Interviewer: The target is a Crp/Fnr family transcriptional regulator from Corallincola: MTQNEMIELLHSLAVFKDLSHRQHVVLAKYAVIEEIPAGEILISDGVCFDRLSLILAGKVGYYRQERGAAESLVMESYQSYFVGIFGLLFKRSPGVKARVLEPVKMLSLQFEHIAFFEKNEPAIALALYKNISMLCAETILRVINK

The starting minibinder is: REFELDIEDFTLEEYKSLILFALAVRKGDTSFAKALREGKTFREIIKEVENRRRELEGYARYFF

A model of the two together, with the target as the first chain:
């Protein structure tokens, strides 16, 4: 993907709204596209997923195995869902395994780079967390407004 | 009732708390949604979220 194609993608995503062109250019230097075939392990048990990823296509299944029990599916994520919010907030493993159920395309930012933005590009970091919070909270508003 | 998010002037930490709150509601925690219906502001609820952070971490582990 060219830098210009990445910048255009970032402009199209709600998570990066209310940012200037310069700020999108900065983000495009760190954002990566990941493409992962069905059947692959996205998160190994006990390993911290070190990035925030927005699913653009495909499906991920999340599995947890309690001691003495069979592994069970506890959640699925697909287009417009994030992977890595637990690690972003708490900086540790959520204790799940994640498998790609349908071929995944996702846009990722490393936690190291988000931490860099918090220190050196605070307007980018603030917009990122604001936009994530709004996207996560939309379901709450629907429930409240009914 | 109809509500809108009034979060334009939140701090970075307040946005992080709002994310945690949303994850808790999505996992089925109804106490904060009930508080909104009873007229508490998002700022008031976010203060409660911060006071309950360790408990709410359990909900967040399902979102990853």
């Amino acid at each position: 993907m060219t830098q210009n194609e990445m910048i255009e993608l970032l402009h199209s995503l709600a998570v990066f709204k209310d940012l200037s062109h310069r700020q999108h250019v900065v983000l495009a230097k760190y954002a990566v596209i990941e493409e992962i075939p069905a059947g692959e392990i996205l998160i190994s048990d006990g390993v911290c997923f070190d990035r925030l990823s927005l699913i653009l296509a495909g499906k991920v299944g999340y599995y947890r195995q309690e001691r003495g029990a069979a592994e069970s599916l506890v959640m699925e994520s697909y287009q417009s869902y994030f992977v890595g919010i637990f690690g972003l907030l708490f900086k540790r493993s959520p204790g799940v395994k994640a498998r790609v159920l349908e071929p995944v395309k996702m846009l990722s930012l490393q936690f190291e780079h988000i931490a860099f933005f918090e220190k050196n590009e605070p307007a980018i970091a603030l917009a990122l967390y604001k936009n994530i919070s709004m996207l996560c909270a939309e379901t709450i508003l629907r429930v409240i407004n009914k | 009732r109809e509500f809108e998010l009034d979060i334009e002037d939140f701090t970075l930490e307040e946005y992080k708390s709002l994310i945690l709150f949303a994850l808790a509601v999505r996992k089925g925690d109804t106490s904060f949604a009930k508080a909104l219906r009873e007229g508490k502001t998002f700022r008031e609820i976010i203060k409660e979220v911060e006071n309950r952070r360790r408990e709410l971490e359990g909900y967040a582990r399902y979102f990853f």

Designer: Every structure and outcome here is computed, not measured.

Interviewer: The first step mutates the binder: Y to S at position 15, A to D at 22 and E to L at 57. Is that an upgrade?

Designer: No, a large predicted downgrade. Originally, binder Y15 lies against target L126, Y129 and K130, A22 against C136 and A137, and E57 touches F90 while pairing with R92. The variant cannot be placed reliably. Losing a ring or burying a charge could hurt, but the effects are inseparable.

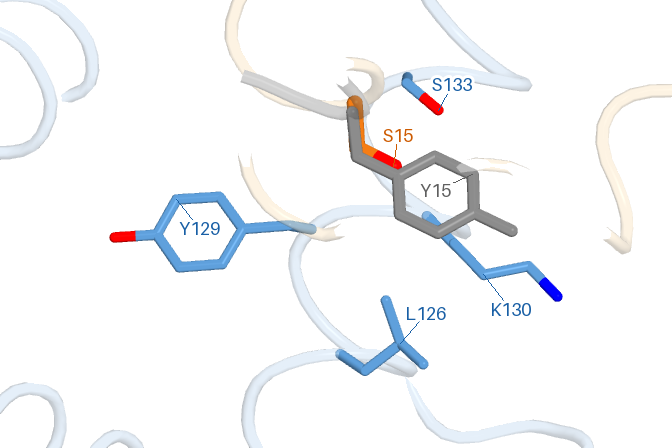
Y to S at position 15, old side chain gray and new orange, with target L126, Y129, K130 and S133 in blue. Throughout, dashed lines are the polar contacts of just the one model drawn; the text follows the consensus of the predictions, so the two can differ.

Interviewer: Should I expect K to F at position 16 and F to S at 21 to leave binding intact, or change it?

Designer: Expect a change, much for the worse. Binder K16 touches target L89 and Y129 and pairs with E118, while F21 covers target I140. No dependable binding arrangement emerges afterward, so either mutation could be responsible.

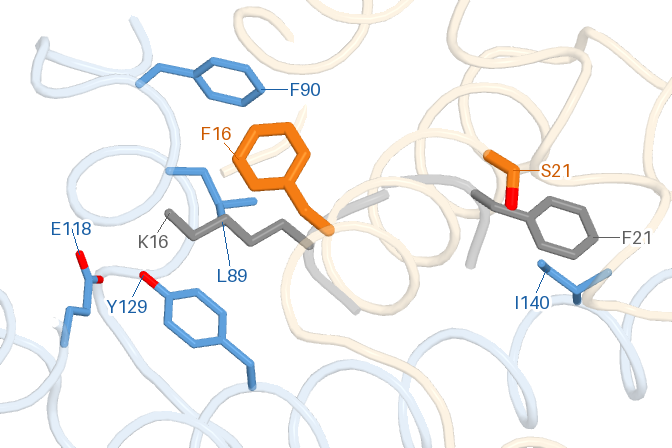
K to F at position 16 and F to S at 21, with target L89, E118, Y129 and I140.

Interviewer: Is binding lower or higher after F to K at position 3 and T to I at 30?

Designer: Higher, by prediction, making this the running best. Binder K3 keeps phenylalanine's contact with target I144 and its backbone hydrogen bond to N145. In the binder's second helix, T30 has no steady partner, whereas I30 reaches target V143. That hydrophobic contact plausibly helps, though neither mutation is tested alone.

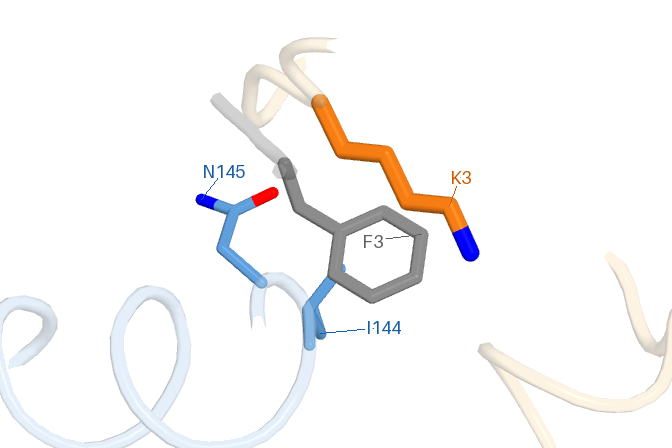
F to K at position 3, with target I144 and N145.

Interviewer: Is binding worse or better with Y to D at position 15, K to W at 16 and R to L at 53?

Designer: Far worse in the prediction, with no reliable placement. Besides altering two first-helix contacts, this removes binder R53, which touches target F90 and hydrogen bonds to the L89 backbone. Leucine's side chain cannot make that bond, but all three mutations remain suspects.

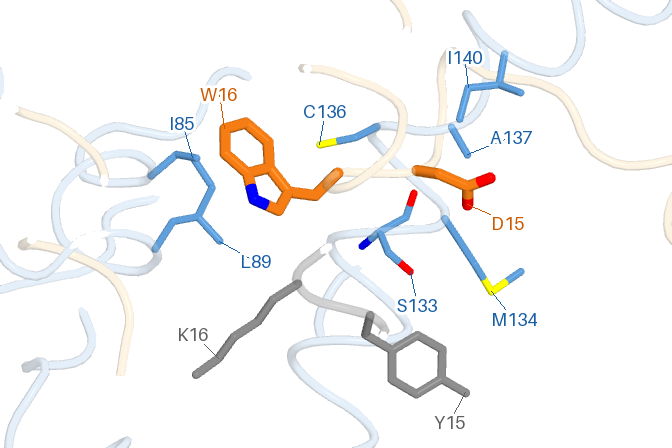
K to W at position 16 and Y to D at 15, overlaid on the earlier pose, with target I85, L89, S133 and M134.

Interviewer: Would L to M at position 12 and E to Y at 57 tighten or loosen the grip?

Designer: Neither, by prediction, so the running best stays. Binder M12 retains target E118 and Y129 and adds A125 and L126. Y57 keeps target F86 and F90 but loses the R92 salt bridge, suggesting that the bridge is dispensable or offset by gains elsewhere.

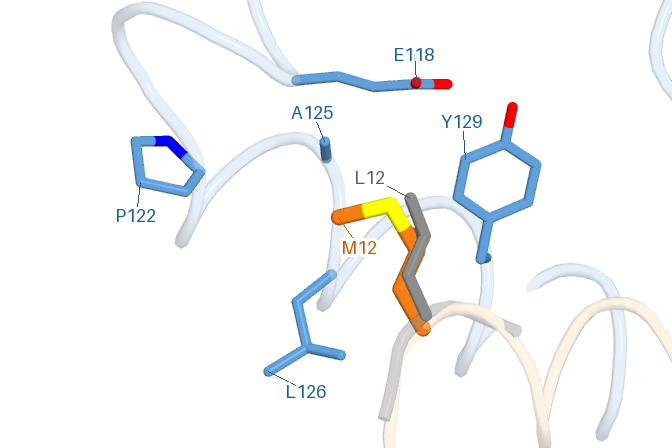
L to M at position 12, with target E118, A125, L126 and Y129.

Interviewer: How does T to I at position 11, with A to V at 22 and R to Y at 37, compare with the running best?

Designer: It is predicted to underperform badly, and its position is uncertain. Beforehand, binder T11 grazes target L126, A22 sits against C136 and I140, and R37 hydrogen bonds to the K146 backbone. Valine may crowd a spot suited to alanine, which would also fit the earlier aspartate result.

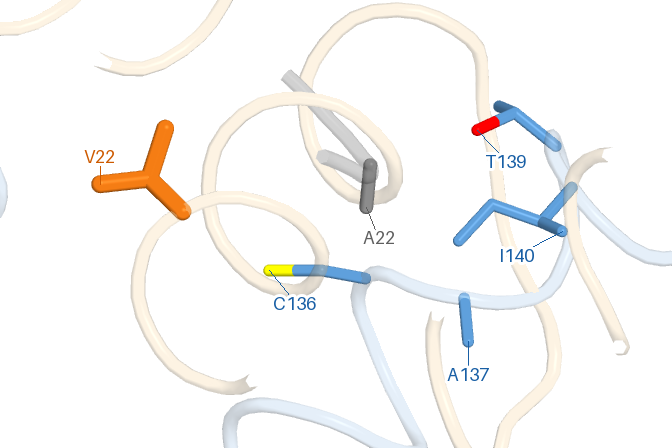
A to V at position 22, overlaid on the earlier pose, with target C136, A137, T139 and I140.

Interviewer: Is T to I at position 11 with K to Q at 16 an upgrade?

Designer: No, a steep predicted downgrade, without a trustworthy pose. Glutamine may poorly replace lysine's long, charged side chain beside target L89 and Y129. However, binder I11 also appears in the previous step and could be the problem.

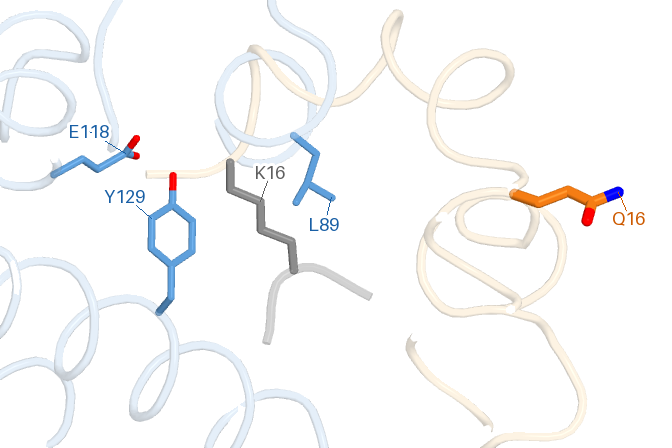
K to Q at position 16, overlaid on the earlier pose, with target L89, E118 and Y129.

Interviewer: Should E to W at position 8 and L to N at 18 leave binding intact, or change it?

Designer: Predicted binding changes greatly, for the worse. Binder E8 forms a salt bridge with target K130, whereas tryptophan only brushes K130 and M134. Binder N18 replaces leucine's packing against target S133 with hydrogen bonds, so extra hydrogen bonds do not guarantee improvement.

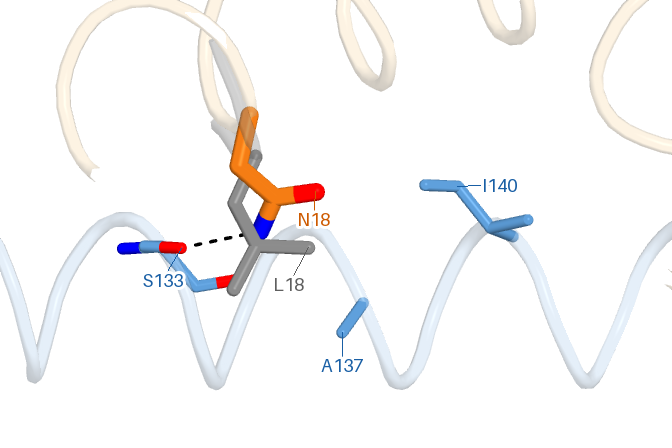
L to N at position 18, with target S133, A137 and I140.

Interviewer: Is binding lower or higher after E to M at position 8 and E to A at 57?

Designer: Much lower, as modelled. Binder M8 still touches target K130, and A57 touches F90, but both salt bridges disappear, as does position 57's contact with target F86. Since tyrosine is tolerated at 57, lost packing there or lost charge at 8 seems the likelier cause.

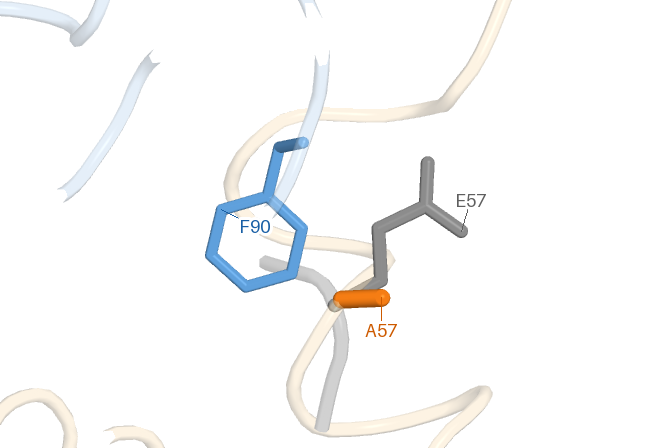
E to A at position 57, with target F90 and the old binder overlaid on the new pose.

Interviewer: Is binding worse or better with L to R at position 12 and I to E at 30?

Designer: Far worse, by prediction. Binder R12 keeps leucine's partners, target E118 and Y129, while E30 loses target V143. That suggests a hydrophobic residue helps at 30, although arginine's charge may also be costly.

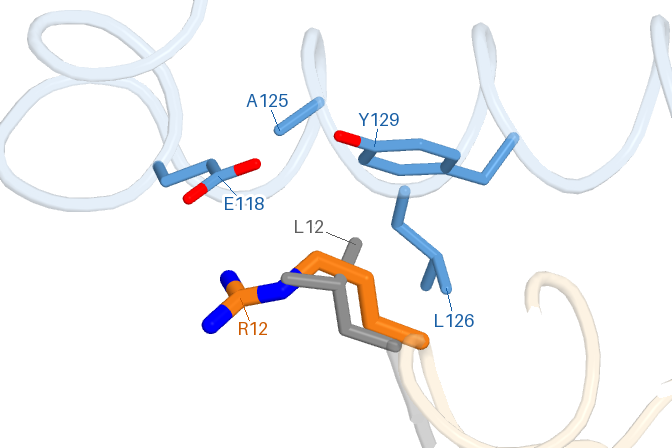
L to R at position 12, with target E118, A125, L126 and Y129.

Interviewer: Would K to A at position 16 and L to S at 18 tighten or loosen the grip?

Designer: Loosen it sharply, the prediction says, leaving no credible pose. Both side chains shrink, presumably stripping the binder's first helix of packing against target L89, Y129 and S133.

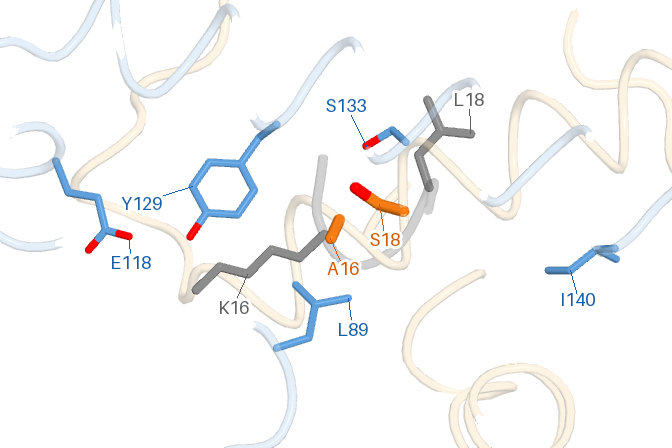
K to A at position 16 and L to S at 18, with target L89, E118, Y129 and S133.

Interviewer: Evaluate L to V at position 18, Y to G at 62 and F to Q at 64 against the running best.

Designer: The variant is predicted to outperform it and takes its place. Binder V18 keeps target S133. In the binder's tail, G62 gives up a faint contact with target M75. Q64 only skims target F86 and P94, replacing phenylalanine's broad packing and backbone hydrogen bonds. Binder L23 gains target I85, but the contacts do not readily explain the improvement.

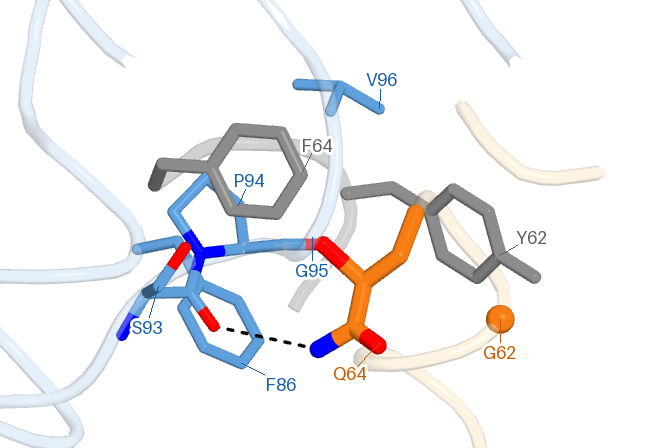
F to Q at position 64 and Y to G at 62, with target F86, P94 and V96 and the old binder overlaid on the new pose.

Interviewer: Is F to M at position 21 with F to V at 63 an upgrade?

Designer: Yes, a predicted upgrade, and both carry forward. Binder M21 retains target I140 and V63 retains M75, so neither contact needs a ring. Binder V25 regains target I140 and R26 gains Y81, while some other contacts go. Smaller side chains may let the binder settle differently.

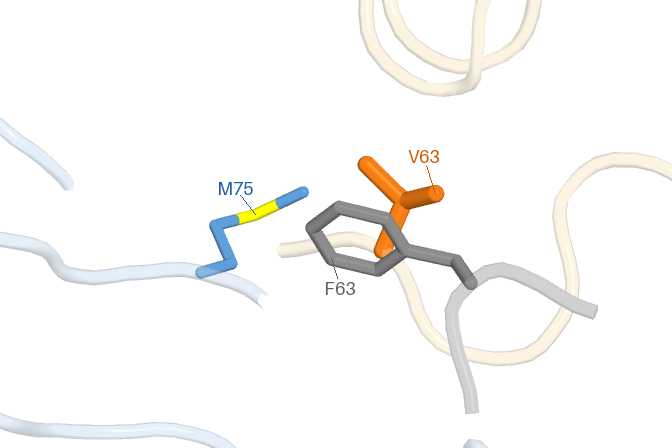
F to V at position 63, with target M75 and the old binder overlaid on the new pose.

Interviewer: Should I expect L to I at position 36, F to L at 42 and G to E at 58 to leave binding intact, or change it?

Designer: Expect it to stay about intact, so the running best stands. Binder I36 keeps target I144, L42 loses L141, and E58 gains a salt bridge with R92 where glycine has no steady contact. Loss and gain may cancel.

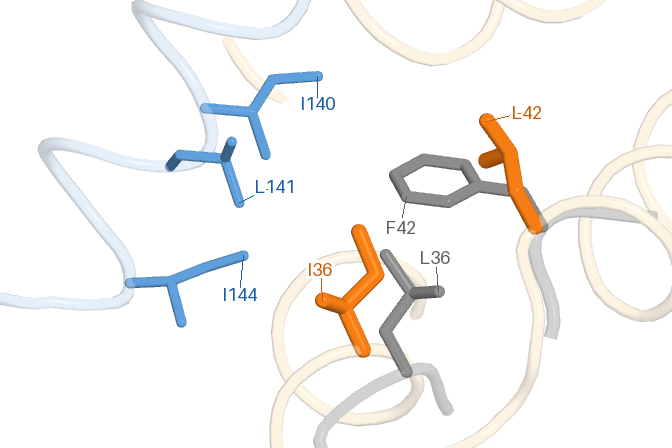
L to I at position 36 and F to L at 42, with target I140, L141 and I144.

Interviewer: Is binding lower or higher after L to V at position 12 and A to L at 60?

Designer: Neither; it is computed to be essentially the same, and the mutations are not kept. Binder V12 holds target L126 and Y129 but loses A125, while L60 meets target F86 more fully than alanine does. Position 12 seems to accept several hydrophobic shapes.

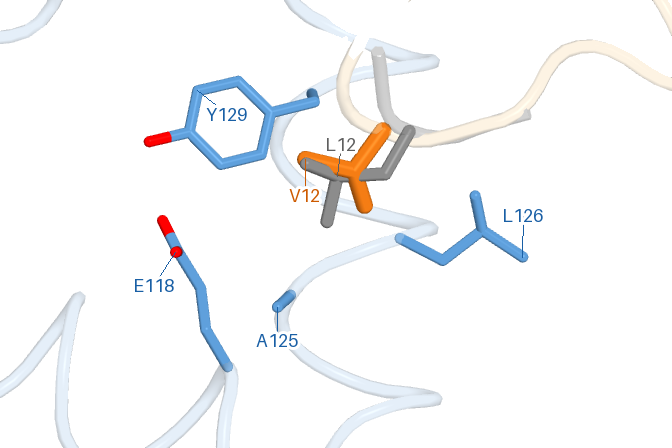
L to V at position 12, with target A125, L126 and Y129.

Interviewer: Is binding worse or better with L to I at both positions 20 and 36?

Designer: Worse, as predicted. The isoleucines keep target F90 and I144 respectively, but binder R26 loses target M75 and Y81. Because I36 is tolerated in another combination, I suspect that branching near the backbone at 20 disturbs the first helix.

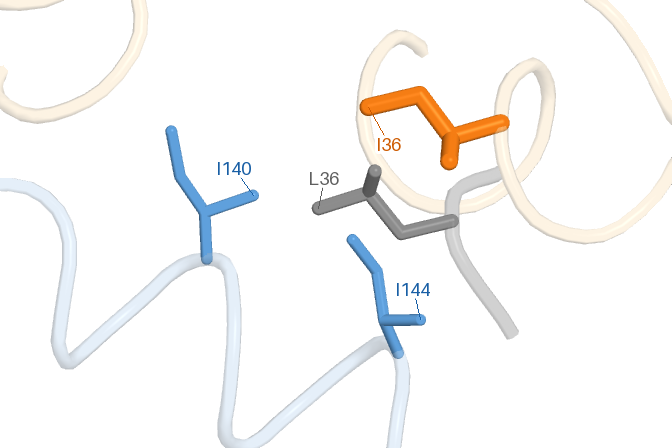
L to I at position 36, with target I140 and I144.

Interviewer: Would I to V at position 7, E to D at 57 and G to H at 62 tighten or loosen the grip?

Designer: Loosen it greatly, in the prediction. Binder V7 keeps target M134 but loses S133, and H62 loses glycine's backbone hydrogen bond with target P94. D57 preserves the charge yet loses target F86, F90 and R92, suggesting that reach matters there.

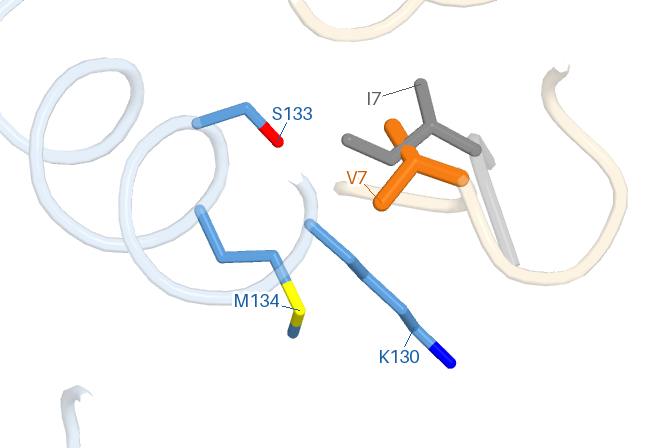
I to V at position 7, with target K130, S133 and M134.

Interviewer: Which design is best overall?

Designer: The one combining F to K at position 3, T to I at 30, L to V at 18, Y to G at 62, F to Q at 64, F to M at 21 and F to V at 63. It is predicted to be far better than the start, with a confidently modelled interface: REKELDIEDFTLEEYKSVILMALAVRKGDISFAKALREGKTFREIIKEVENRRRELEGYARGVQ

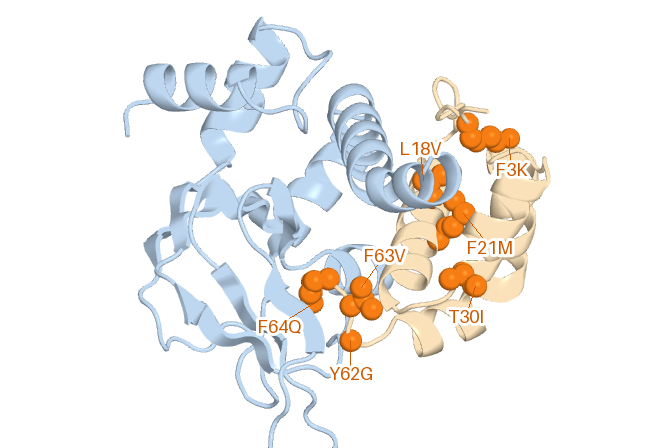
The final complex, target pale blue and binder pale orange, with side chains that differ from the start as orange spheres.

Interviewer: What does this target want from a binder?

Designer: The predictions favor a largely hydrophobic face on the first helix. Binder L12, Y15 and K16 gather around target Y129, while I19 and L20 cover target L89 and F90. A nonpolar residue at 18 meets target S133, small A22 fits against C136, and binder M21 and V25 cover I140.

Around that helix, they favor binder L36 against target I144, an acid at 8 beside K130, and enough length at 57 to reach F86 and F90. The binder's tail fares well without aromatic rings, with G62 and Q64 hydrogen bonding to the target's backbone in the final model.

They disfavor combinations that replace binder Y15 or K16, enlarge A22, make 18 polar, put an acid at 30 or shorten E57. Because every step combines mutations, each single-position preference remains an inference.